Binding a Lasso Peptide Chaperone

A tryptophan sits on an exposed strand of our target, beside a patch of leucines and a histidine. The target is a PqqD family chaperone of lasso peptide biosynthesis, from Actinomycetes.

Here is its sequence: MTIFAVRRGVSMTTDDEGTVLLDEHTGAYWQLNSSGSLVLSILLAGGTPQEATKQLADRYAIDHGRAAHDVTDLVNHLREAGLVTI

We start from this 74-residue minibinder: RRRRRLSEEVLRKVREMVRELEEEAERRGLPVVAYPFIEADSEEEALRELEEEIEEILSSGEGRPIVFFGFRLR

In silico complex, binder last:
């Protein structure tokens, strides 16, 4: 199992409105909203996708199956953007 | 290999626009999932494209609560 972490050269700032990520090498700026920030924070703290899914679904009152898909989608997009390791 | 970066003023405007999107989506009862990546020649163009993307998101009536925007100046 690979540890989920922000890649070297990517800086991150999180507040109550969401998360900003800056890729220092490419100059790309990325903004996550509060729901995406919640998922990201859980995974960075060592939580499982299942834990992130439950919290997302409960907080935003959406179906667990859809929340699981949303978590997987976000992780894939973060990886494709070169922002995280896994 | 340094790239141009968005000014702090533009970054603040982007954060405000994302927050307004979430509030408007909540008022309309629309879940939102969006992953646009915007690459533009200027900050003004990037903001204009973001505004267009937000309008499309709100009009779609489809989605879930995660929003993820990416920007880069060429």

The binder's second strand pairs with the target's backbone at Y29, Q31 and N33, running past that tryptophan, W30, while the binder's first helix lies alongside. Every swap is made in the binder, on the best version so far, which we call the working design. However plausible they look, the structures and binding effects are all computed, not measured.

For the V14->Q/E22->Q/F68->W mutant, predicted affinity declines. Originally, the binder's helix residues V14 and E22 graze target Y29 and hydrogen bond to target N33, respectively, while its F68 fills a pocket of target W30, L32, L74, H77, L78 and L83. The mutant cannot be placed reliably, so contacts offer no explanation.

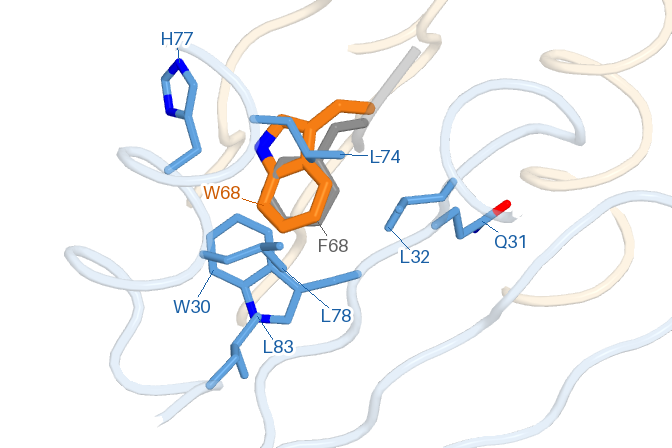
Binder F68->W near target W30, L32 and H77, with the old side chain gray, the new one orange and target residues blue. The close-ups each come from a single predicted structure, whose polar contacts are dashed; the text goes by what most predictions agree on, which may be fewer bonds.

Following R15->K/V33->N/R64->Q, the complex shows about the same predicted binding. Lysine keeps the helix's salt bridge to target D15, and the new asparagine finds no lasting partner. Glutamine at loop position 64 gives up both attraction to target D70 and repulsion from target R66, which may cancel.

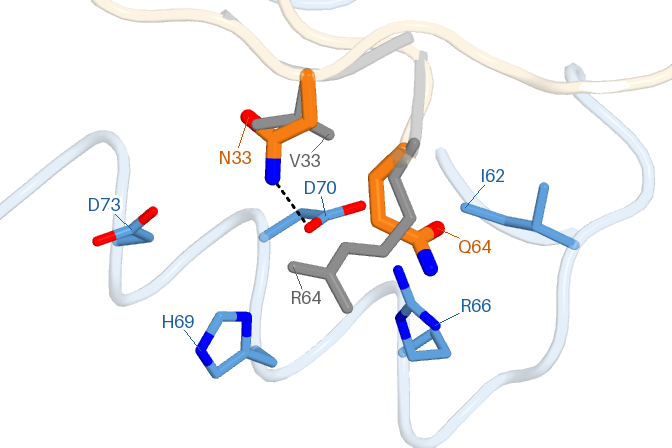
Binder R64->Q/V33->N near target R66, D70 and D73.

Set R3->Y/Y35->K/V67->I against the working design, and the prediction reads roughly equivalent. Binder position 3 shifts from target T26 to G27, and loop position 35 lets go of target L74 and H77. Isoleucine preserves the hydrogen bonds to target N33, which come from the binder's backbone.

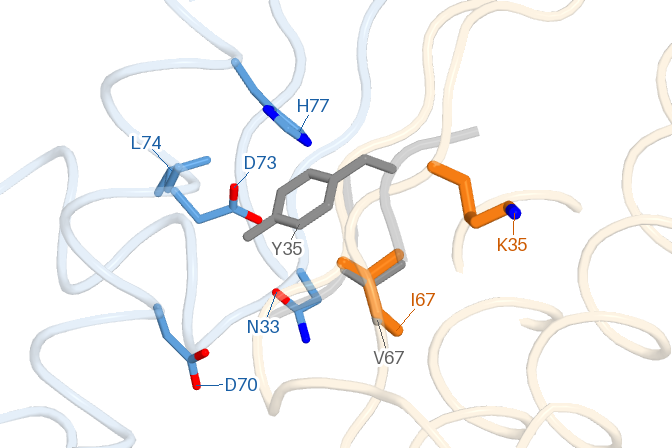
Binder V67->I/Y35->K near target N33, L74 and H77.

Against the working design, R3->H/Y35->L/F71->W about ties on predicted affinity. Histidine adds a hydrogen bond to the backbone of target T26. Leucine loses the tyrosine's contacts, and tryptophan keeps only the backbone bond to target Y29. Gains may offset losses, and we stay with the starting sequence.

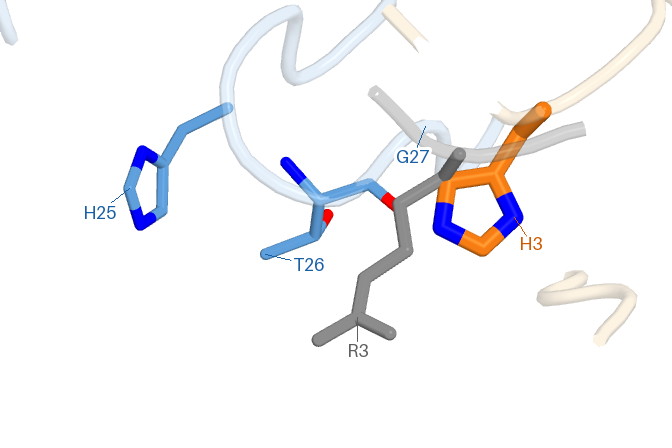
Binder R3->H beside target H25, T26 and G27.

For V33->K/R64->G/V67->L, predicted affinity improves greatly. Where valine only brushed target D70, the binder's K33 now forms salt bridges with both D70 and D73. Glycine removes the old bridge to D70 but also the positive charge near target R66, and leucine keeps the strand paired. Better charge matching is a likely reason, though no swap is isolated. This becomes the working design.

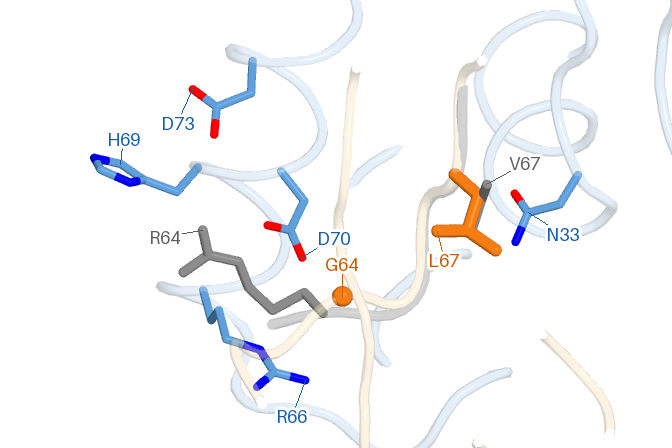
Binder V67->L/R64->G near target N33, R66 and D70.

Following K33->H/I66->V/R72->A, the complex shows impaired binding in the model. Histidine, mostly neutral, replaces the salt bridges to target D70 and D73 with hydrogen bonds. On the strand, the shorter valine no longer reaches target D70, and alanine loses target T26. Any of these could contribute.

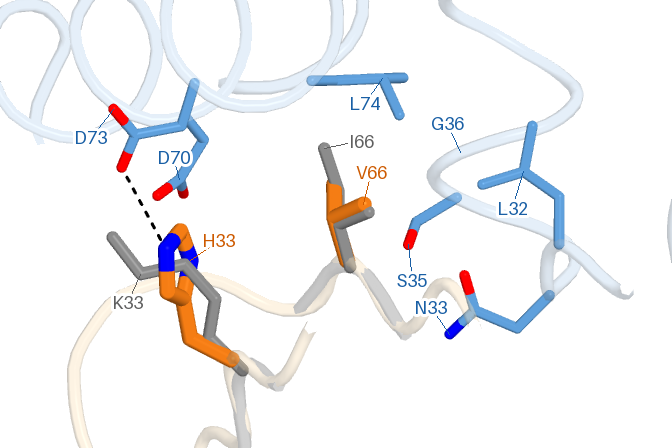
Binder I66->V/K33->H near target S35, D70, D73 and L74.

Compare R19->T/G70->R/F71->I with the working design, and the prediction is far worse. Binder position 19 hardly meets target E17 either way. The new arginine lies against target W30, which the binder's F37 no longer touches, suggesting competition for space. Isoleucine loses the packing on target Y29, and binder R15 loses a bridge to target E17.

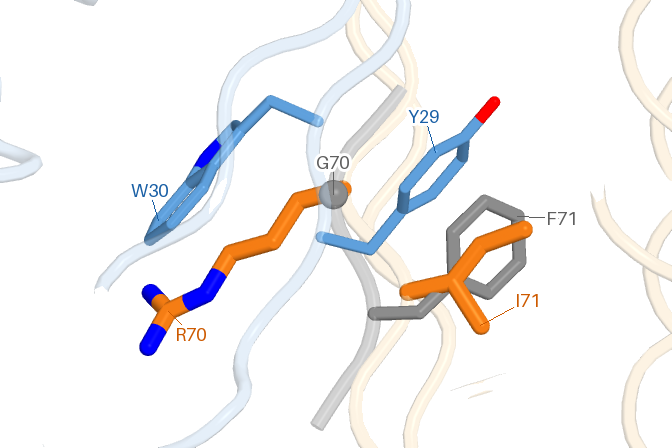
Binder F71->I/G70->R beside target Y29 and W30.

Against the working design, R15->Y/F68->Y/F69->Q loses heavily on predicted affinity. The helix trades salt bridges with target D15 and E17 for a hydrogen bond and packing at E17. Binder Y68 stays in the pocket but misses target L83, while Q69 keeps its backbone bond to target Q31. Lost charge pairing or an awkwardly buried hydroxyl could be responsible.

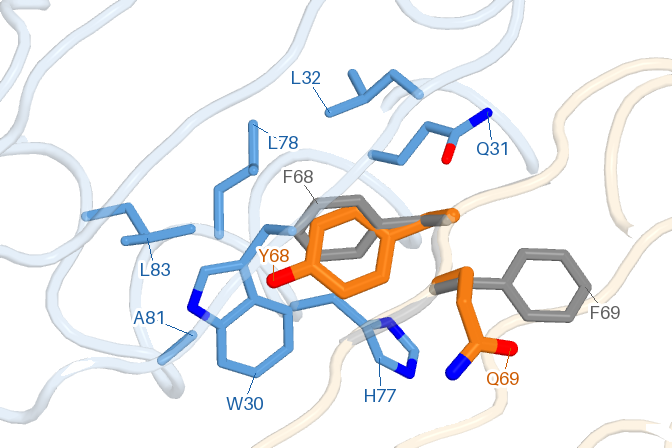
Binder F68->Y/F69->Q near target W30, Q31 and L83.

For F68->L/G70->M/R72->M, computed affinity declines. Of the target's pocket residues, leucine reaches only W30 and L32. Methionine at 70 puts bulk against target A28 and W30, where glycine made little contact, and methionine at 72 loses target T26. We cannot separate these effects here.

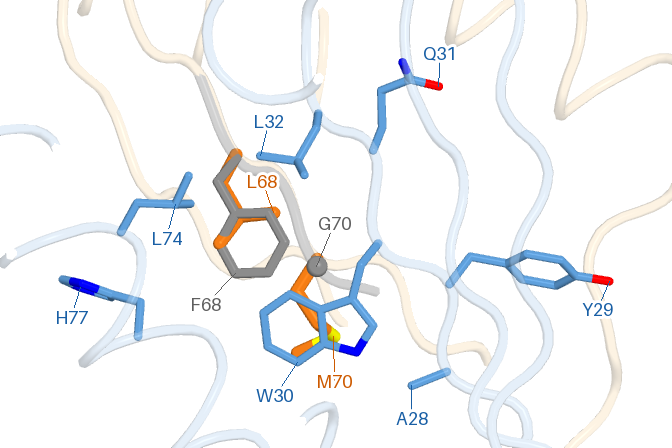
Binder F68->L/G70->M near target A28, W30 and L32.

Following P31->Y/F37->M/G70->F, binding is predicted to weaken. Unlike proline, the loop tyrosine reaches target I62 and the backbone of Y60. Phenylalanine at 70 meets target A28 and W30, but position 37, on the binder's first strand, loses W30. The new contacts apparently do not repay the disturbance around that tryptophan.

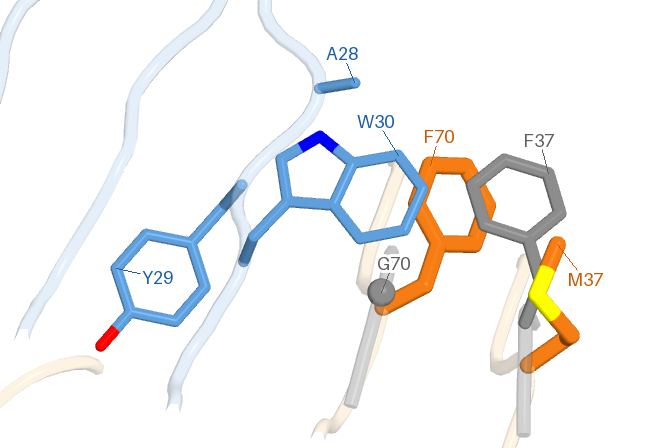
Binder G70->F/F37->M beside target A28, Y29 and W30.

Put Y35->V/I66->S/F71->D beside the working design, and predicted binding is much poorer. The original side chains cover target H77, L74 and Y29, among others, and their replacements are smaller or more polar. Lost hydrophobic packing is a reasonable guess, but there is no trustworthy bound structure to check.

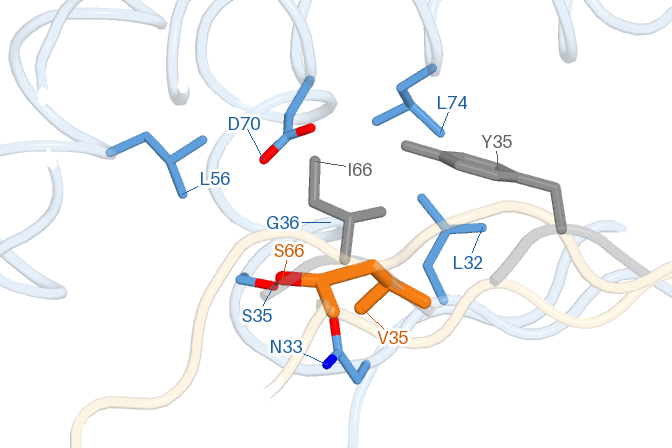
Binder I66->S/Y35->V with target S35, G36, D70 and L74.

Against the working design, L11->F/Y35->H/F68->H loses by a wide margin on modelled affinity. On the helix, phenylalanine adds target V20 to the existing Y29 contact. But binder H35 drops target D73 and L74, and binder H68 drops target L78 and L83. The smaller, more polar rings may cover these leucines poorly.

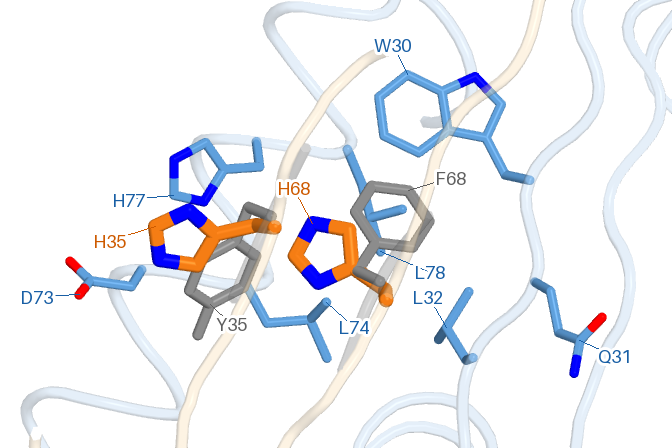
Binder F68->H/Y35->H near target W30, L74, H77 and L78.

For R3->T/R15->L/F68->W, expected affinity falls. Threonine loses a hydrogen bond to the backbone of target H25, and leucine touches target V20 and Q31 but cannot bridge to D15 or E17. Tryptophan gains target L21 while leaving L74 and H77. Both mutants with this larger ring fare worse, though neither tests it alone.

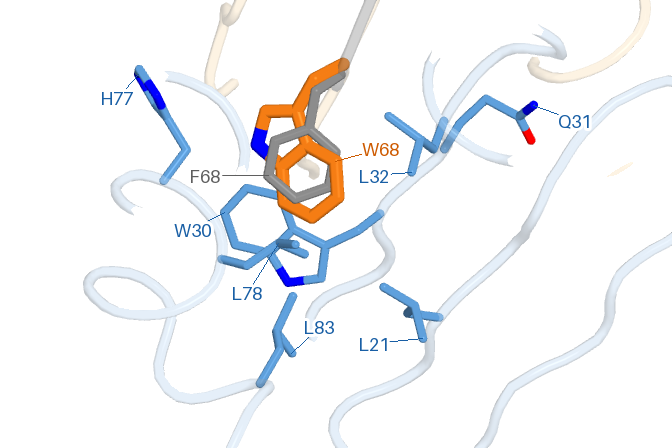
Binder F68->W among target L21, W30, L32 and L83.

Following F68->L alone, the complex shows improved predicted binding. Leucine keeps target W30, L32 and L78 and gives up L74, H77 and L83, so the contacts do not explain the gain; perhaps a smaller side chain fits with less strain. The earlier setback with this leucine therefore points to the accompanying methionines. We carry L68 into the working design.

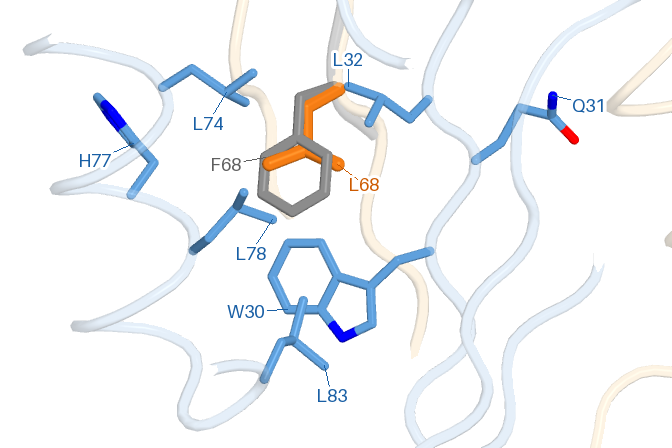
Binder F68->L among target W30, L32, L74 and L78.

Weigh L11->R/R15->K/Y35->L against this working design, and the prediction comes out worse. Arginine still rests on target Y29. Lysine holds target D15 but not E17, perhaps because it spans less than arginine, and leucine keeps target H77 while losing D73 and L74. Those two swaps each appeared in an earlier tie, so blame is uncertain.

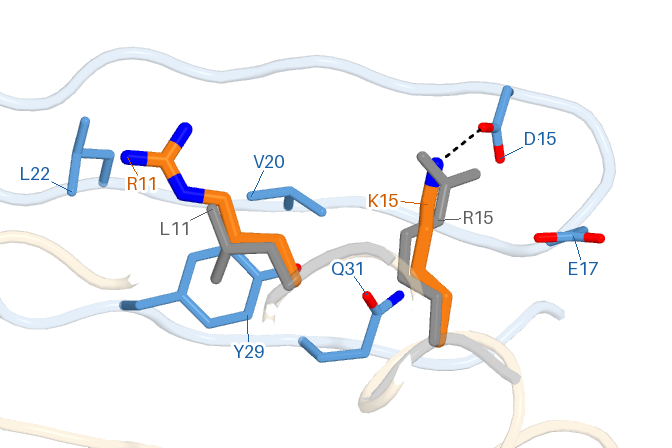
Binder R15->K/L11->R near target D15, E17 and Y29.

Against the working design, Y35->F/I66->L/L67->I loses badly on predicted affinity. Phenylalanine keeps the tyrosine's partners, isoleucine keeps the bonds to target N33, and leucine at 66 exchanges target G36 for L56. Such modest changes hardly explain the drop, although altered branching might affect how the strand sits.

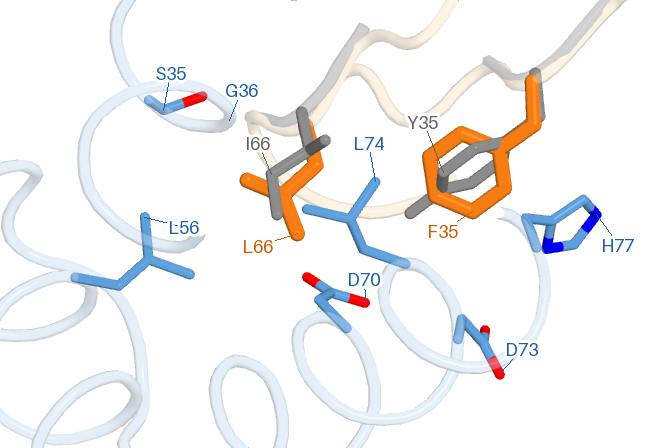
Binder I66->L/Y35->F near target G36, L56, L74 and H77.

For R1->M/G63->E/L68->N, predicted affinity improves. Binder position 1 has no stable contact before or after. Glutamate forms a salt bridge with target R66, which glycine only skimmed. Asparagine loses target L78 but stays against W30 and L32, and hydrogen bonds to H77 and the L32 backbone, plausibly paying for burial of its amide. Binder Y35 also gains a hydrogen bond to target D73. We cannot apportion credit, and all three swaps are kept.

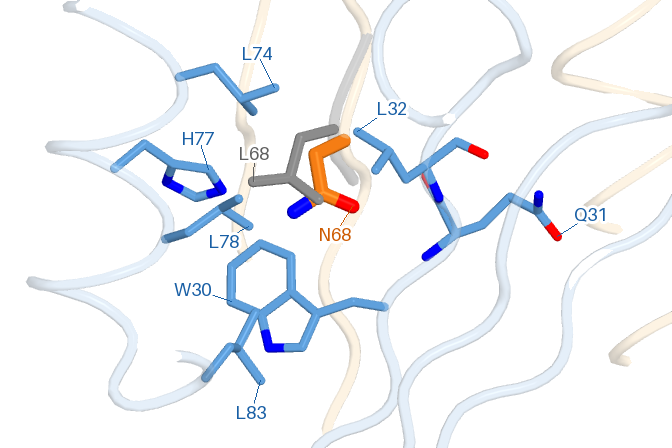
Binder L68->N among target W30, L32 and H77.

That gives the best design of the run, R1->M/V33->K/G63->E/R64->G/V67->L/F68->N, predicted to bind far better than the start and with a confidently modelled interface.

Its sequence is: MRRRRLSEEVLRKVREMVRELEEEAERRGLPVKAYPFIEADSEEEALRELEEEIEEILSSGEEGPILNFGFRLR

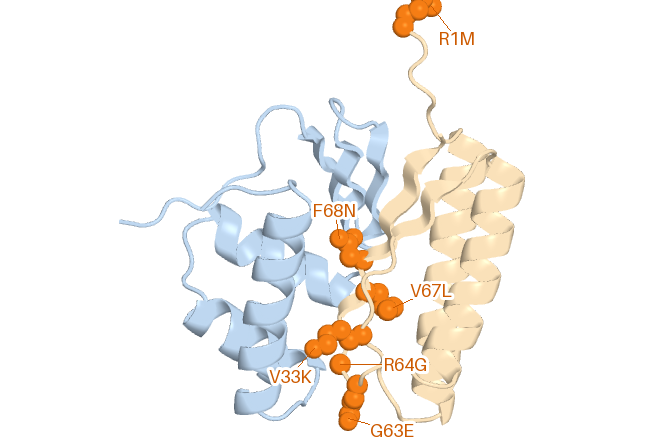
The final complex, with the target pale blue, the binder pale orange and side chains that differ from the start as orange spheres.

So what does this target want? The predictions favor a binder strand whose positions 67, 69 and 71 pair with the backbone of target N33, Q31 and Y29. Around it, they favor keeping isoleucine at 66 against target G36 and L74, tyrosine at 35 over target D73, L74 and H77, and phenylalanines at 37 and 71 on target W30 and Y29. In the pocket, binder position 68 does best with a compact side chain: leucine beats phenylalanine directly, and the best design has an asparagine with hydrogen bond partners.

At the edges, the predictions favor complementary charges: lysine at 33 for target D70 and D73, glutamate at 63 for target R66, and arginine at 15 for target D15 and E17. They argue against bulk at binder position 70, larger rings at 68, replacing I66, and stripping the packing from target Y29 and W30. Most of these preferences are inferred from swaps made together, so they are less certain than the single comparison at position 68.